# Designing a minibinder against a methylene-tetrahydrofolate reductase C-terminal domain protein

The target is a methylene-tetrahydrofolate reductase C-terminal domain-containing protein from a Chloroflexota bacterium, possibly just one domain of it. The binder has 93 residues.

Target sequence: MEQCAFPRCKNLSDYEYIGRDICEIHWGLLCEADSKTEKGLLKKIGLVRNSKGSVVPIKRKGDEKD

Starting binder: QVFRFRFKFSEENRRVFRDPPPKVKELIRQILEQVAKGAKKIKIDTKNFTPAEERAVLMIAANAKRAGDPREALKLIPSPEFREELERFLREQ

The site on the target combines a strand, Asp14 to Tyr17, with a helical surface bearing Trp27 and Cys31. Charged residues, including Glu2, Asp21, Glu24, Glu38 and Arg49, complete it. The binder pairs its first strand with the target strand and lays its third helix across the site.

All structures and binding changes here are computational predictions rather than observations. Each step mutates the template, meaning the best design so far.

## Step 1: K40R

Binder Lys40, in a loop, rests against target Met1. Changing it to arginine is computed to be neutral, and the template stays. Arg40 forms a salt bridge with target Asp14 and a hydrogen bond to the Ser13 backbone, but binder Ile44 and Thr46 lose contact with target Tyr17, perhaps canceling the gain.

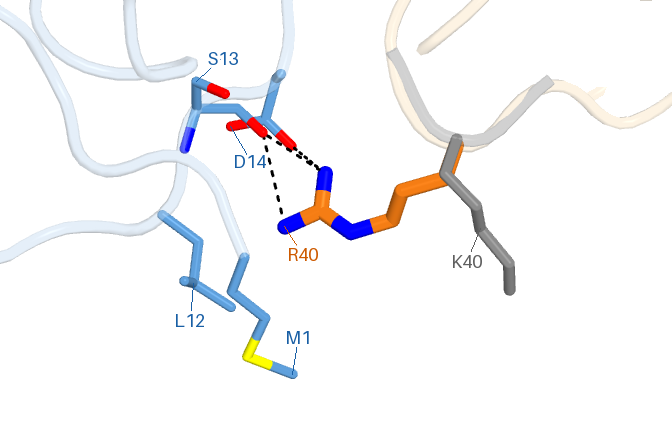
K40R, with the old side chain gray, the new one orange, and target Met1, Leu12, Ser13 and Asp14 blue. Only one of the repeated predictions is pictured each time, with dashes for its possible hydrogen bonds; the discussion ignores those that don't recur across predictions.

## Step 2: F3Y

This mutation adds a hydroxyl to binder Phe3, a loop residue touching target Ile25. Predicted stability hardly changes, so it is not kept. Tyr3 has no lasting target contact, suggesting that the Ile25 contact matters little.

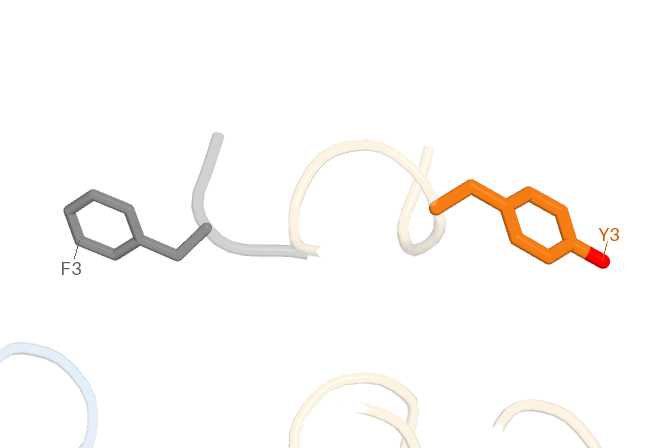
F3Y, with the old binder overlaid on the new pose and no target residue near enough to draw.

## Step 3: I44Q

Binder Ile44, in the first strand, makes backbone hydrogen bonds with target Glu16 and Ile18 and lies against Tyr17 and Trp27. Glutamine is predicted to destabilize the complex greatly and is rejected. No reliable binding arrangement emerges, probably because a polar amide suits this aromatic patch poorly.

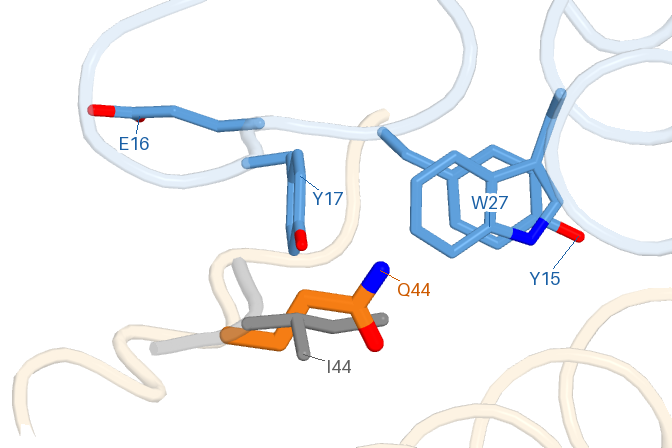
I44Q beside target Tyr15, Glu16, Tyr17 and Trp27.

## Step 4: I42F

On the same strand, binder Ile42 pairs its backbone with target Asp14 and Glu16 and touches Tyr15. Phenylalanine is computed to be unfavorable and is dropped. Those contacts survive, and binder Lys41 gains a hydrogen bond to target Ser13, but binder Thr46 loses target Tyr17. The larger ring may shift the strand.

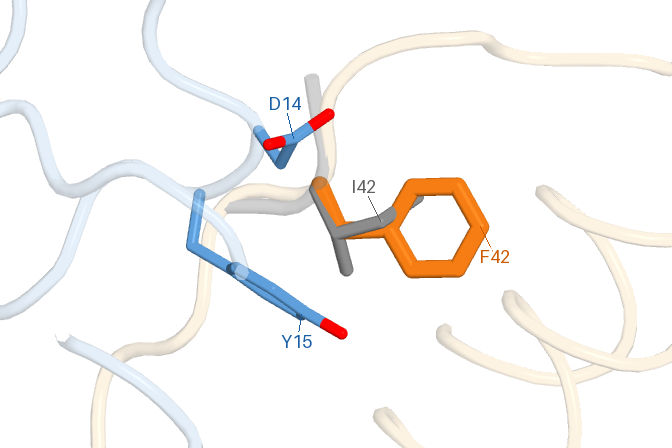
I42F beside target Asp14 and Tyr15.

## Step 5: R66K

Binder Arg66, in the third helix, forms a salt bridge with target Glu24. With lysine, the predicted effect is neutral, and the template is retained. Lys66 holds no steady contact, and binder Ile44 and Thr46 leave target Tyr17. The Glu24 bridge therefore seems dispensable.

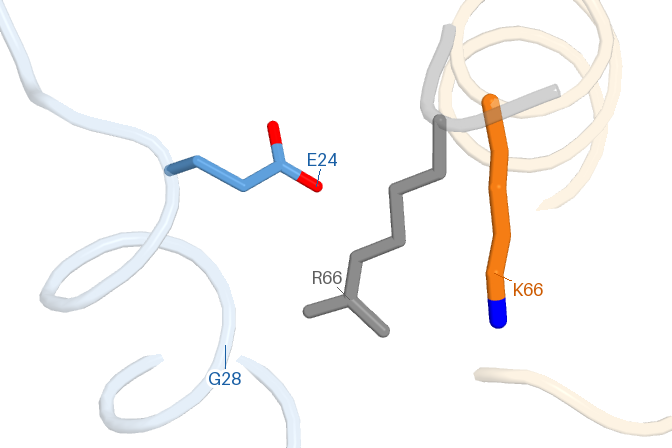
R66K near target Glu24 and Gly28.

## Step 6: F3T, L58F and A61K

Binder Phe3 touches target Ile25. In the binder's third helix, Leu58 lies against target Tyr17 and Trp27, with a backbone hydrogen bond to the latter, while Ala61 just grazes target Tyr15 and Trp27.

Together the mutations are computed to be strongly unfavorable, and none is kept. The binder can no longer be placed with confidence. Added bulk and charge may crowd the aromatic patch, though no single mutation can be blamed.

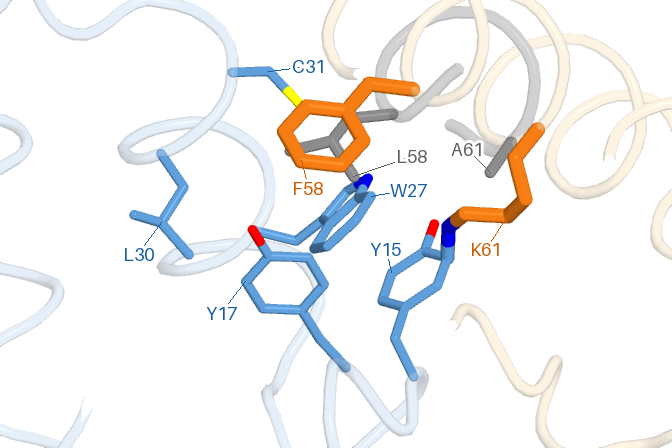
L58F and A61K among target Tyr15, Tyr17, Trp27, Leu30 and Cys31.

## Step 7: K43F

Lys43, on the binder's strand, lies against target Glu16. Phenylalanine is predicted to destabilize the complex severely, so lysine stays. Phe43 still touches Glu16, but binder Arg55 and Met59 lose their packing with target Cys31, and binder Thr46 loses its hydrogen bond to target Tyr17. Removing a positive charge beside an acidic strand may contribute, although the local contacts do not explain so large an effect.

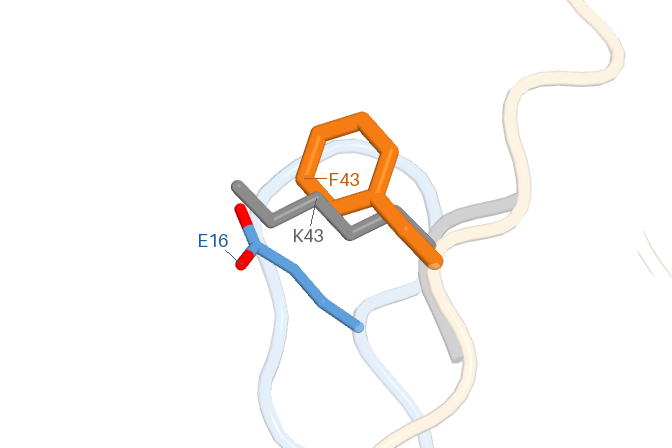
K43F beside target Glu16.

## Step 8: K41N, I44Q and T46M

Binder Lys41, just before the strand, forms salt bridges with target Glu2 and Asp21 and lies along Asp14, Tyr15 and Glu16. Binder Ile44 meets target Tyr17 and Trp27, and Thr46, in the following binder loop, hydrogen-bonds to that tyrosine.

The combination is computed to be highly unfavorable and is discarded. It yields no trustworthy bound structure. I44Q alone does the same, so this step says little about the other two mutations.

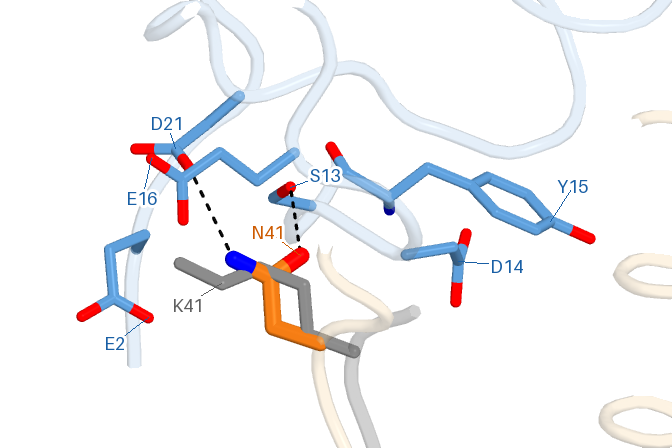
K41N with target Glu2, Ser13, Asp14, Tyr15, Glu16 and Asp21.

## Step 9: I42Y, E54Q and L58R

Binder Ile42 touches target Tyr15, and binder Leu58 covers target Tyr17 and Trp27. Binder Glu54, in the third helix, hydrogen-bonds to target Tyr17 and forms a salt bridge with Arg49, close to the like charge of Glu38.

These changes are predicted to destabilize the complex greatly, and the template stands. Tyr42 preserves the strand pairing, while Gln54 keeps the hydrogen bond but loses the bridge. Arg58 leaves Tyr17 and forms salt bridges with target Glu24 and Glu32. New charge pairs apparently cannot offset the disruption, but the three effects cannot be separated.

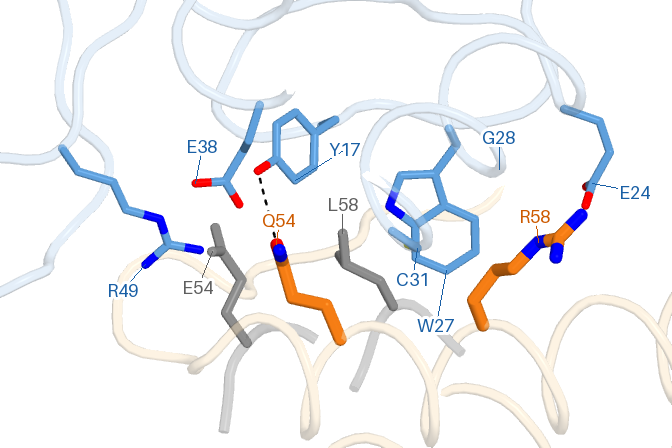
L58R and E54Q with target residues including Tyr17, Glu24, Trp27 and Arg49.

## Step 10: K41H

Here binder Lys41, the partner of target Glu2 and Asp21, changes alone. Histidine is computed to be strongly unfavorable and is not adopted. His41 hydrogen-bonds to target Ser13 but makes neither salt bridge, and binder Ile44 and Thr46 lose target Tyr17. A shorter, mostly uncharged side chain probably cannot satisfy this acidic cluster.

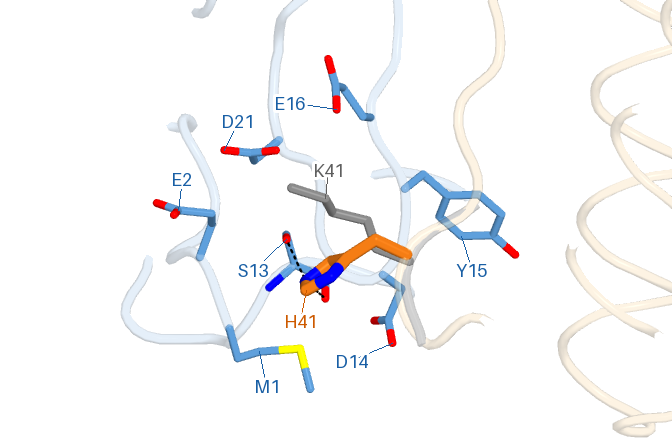
K41H with target residues including Glu2, Ser13, Asp14 and Asp21.

## Step 11: P51W

Binder Pro51, early in the third helix, rests on target Arg49. Tryptophan leaves predicted stability about the same and is not carried forward. It keeps that contact and also reaches target Ser35, so the position seems to accept bulk without benefiting from it.

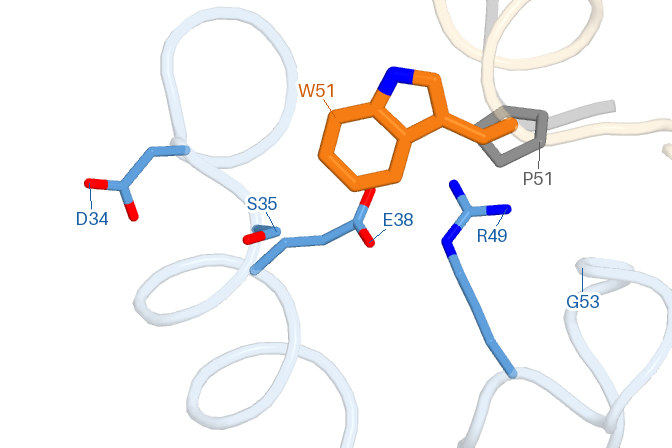
P51W near target Asp34, Ser35, Glu38, Arg49 and Gly53.

## Step 12: I44V

Binder Ile44, which pairs with the target strand and touches Tyr17 and Trp27, is shortened by one carbon. The mutation is predicted to stabilize the complex greatly, and this design becomes the template.

Val44 keeps the same contacts. Nearby, binder Asp45 gains a hydrogen bond to the target Ile18 backbone, though it also approaches the like charge of Glu16. Binder Leu58 reaches target Leu30, binder Glu54 is no longer close to target Glu38, and binder Thr46 loses target Tyr17. Valine is still hydrophobic and well suited to a strand, and its smaller size may let the surfaces settle together better.

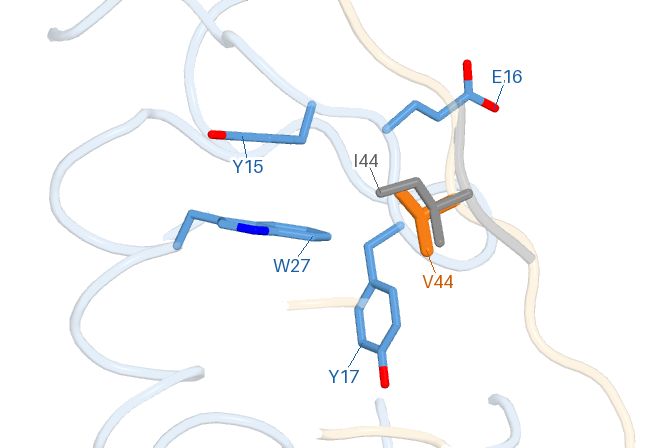
I44V beside target Tyr15, Glu16, Tyr17 and Trp27.

## Step 13: I42L, E54D and A62I

In the new template, binder Ile42 touches target Tyr15, and binder Glu54 contacts target Tyr17 and Val55. Binder Ala62, in the third helix, only brushes target Tyr15, Trp27 and Cys31.

The set is computed to be neutral and is not kept. Leu42 preserves the strand contacts, Asp54 bridges to target Arg49 while nearing Glu38, and Ile62 meets Trp27 and Cys31. Losses elsewhere, including the bond from binder Asp45 to target Ile18, may balance the gains.

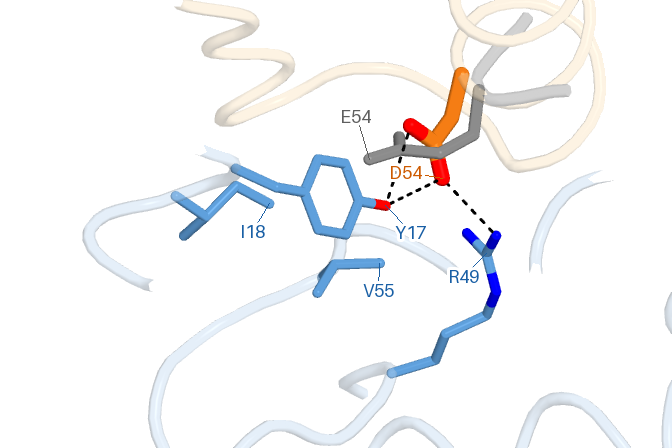
E54D with target Tyr17, Ile18, Arg49 and Val55.

## Step 14: K40L

Binder Lys40 now makes only glancing contact with target Asp14. Leucine is predicted neither to stabilize nor to destabilize the complex, so the template stays. Leu40 rests on target Met1. With arginine also tolerated, this position appears permissive.

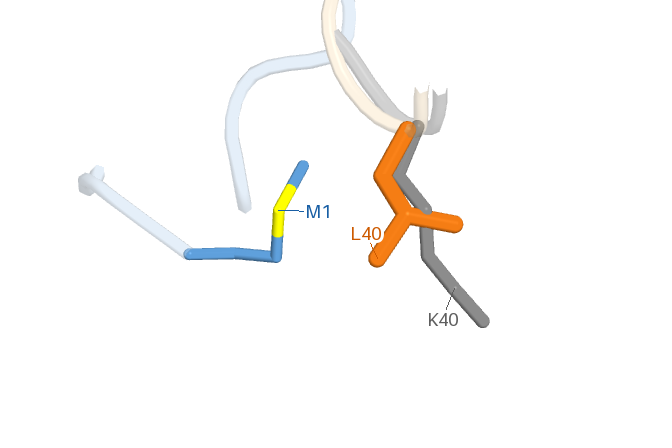
K40L beside target Met1.

## Step 15: F5W

Binder Phe5, in a loop, touches target Cys31. The computed effect of tryptophan is neutral, and phenylalanine remains. Trp5 has no persistent target contact, which suggests that this contact contributes little.

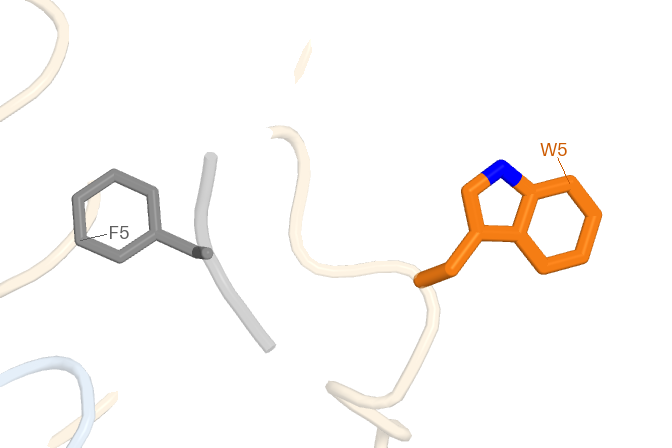
F5W, with the old binder overlaid on the new pose and no target residue near enough to draw.

## Step 16: K40R, K41R and K75R

Three binder lysines become arginines. Lys40 grazes target Asp14, Lys41 bridges to target Glu2 and Asp21, and Lys75, in the fourth helix, has no steady target partner.

Predicted stability is essentially unchanged, and the lysines stay. Arg40 forms a salt bridge with target Asp14, Arg41 pairs with target Glu16 and Asp21, and Arg75 remains unengaged. Unlike histidine, arginine probably preserves the reach and charge that position 41 needs.

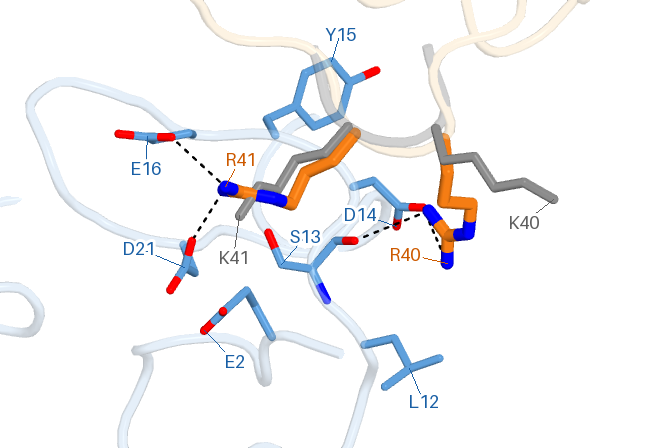
K41R and K40R with target residues including Glu2, Asp14, Glu16 and Asp21.

## Step 17: F5Y, P51A and E54D

Binder Phe5 touches target Cys31, binder Pro51 rests on target Arg49, and binder Glu54 contacts target Tyr17 and Val55. Together the mutations are computed to be favorable, and all three enter the template.

Tyr5 has no steady contact, and Ala51 still meets Arg49. Asp54 keeps the Tyr17 hydrogen bond and bridges to Arg49, despite lying near target Glu38. Binder Arg55 gains a salt bridge with Glu38 and a hydrogen bond to the target Leu30 backbone, although it also nears the positive Arg49. This rearranged charge network may explain the gain. However, E54D also appears in the neutral step 13, and no mutation earns sole credit.

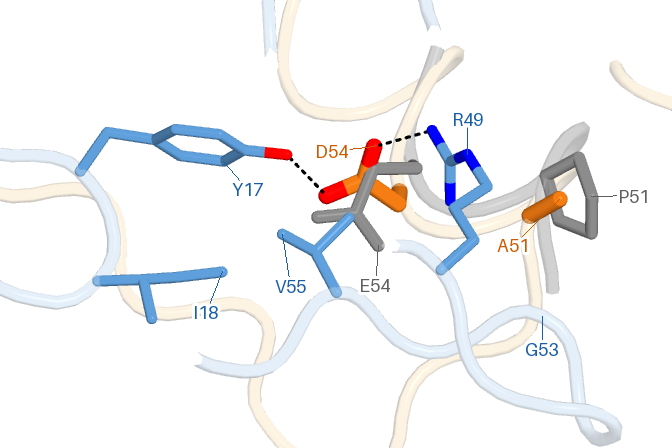
E54D and P51A with target Tyr17, Ile18, Arg49, Gly53 and Val55.

## The final design

The best design carries F5Y, I44V, P51A and E54D. It is predicted to form a far more stable complex than the starting binder, with a confidently modeled interface.

Final binder: QVFRYRFKFSEENRRVFRDPPPKVKELIRQILEQVAKGAKKIKVDTKNFTAAEDRAVLMIAANAKRAGDPREALKLIPSPEFREELERFLREQ

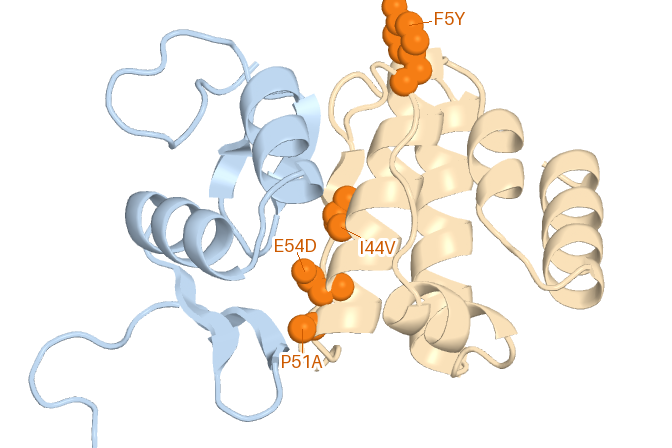
The final complex, with the target pale blue, the binder pale orange, and side chains that differ from the start as orange spheres.

## What the target wants

The predictions favor a binder strand paired with target Asp14 to Glu16. Along it, they favor a long, positive side chain at binder position 41, an aliphatic one at 42, lysine over phenylalanine at 43, and a compact hydrophobic valine at 44.

On the binder's helix, the favored design places Leu58 against target Tyr17 and Trp27, and Met59 against target Cys31. Binder Asp54 and Arg55 supply opposite charges for target Arg49 and Glu38. Binder positions 3, 5, 40, 51 and 66 tolerate the single mutations tried.

The predictions argue against histidine at 41, aromatic rings at 42 or 43, and a polar amide at 44. Extra bulk or charge at 58 and 61 also looks risky, though that evidence comes only from combined mutations.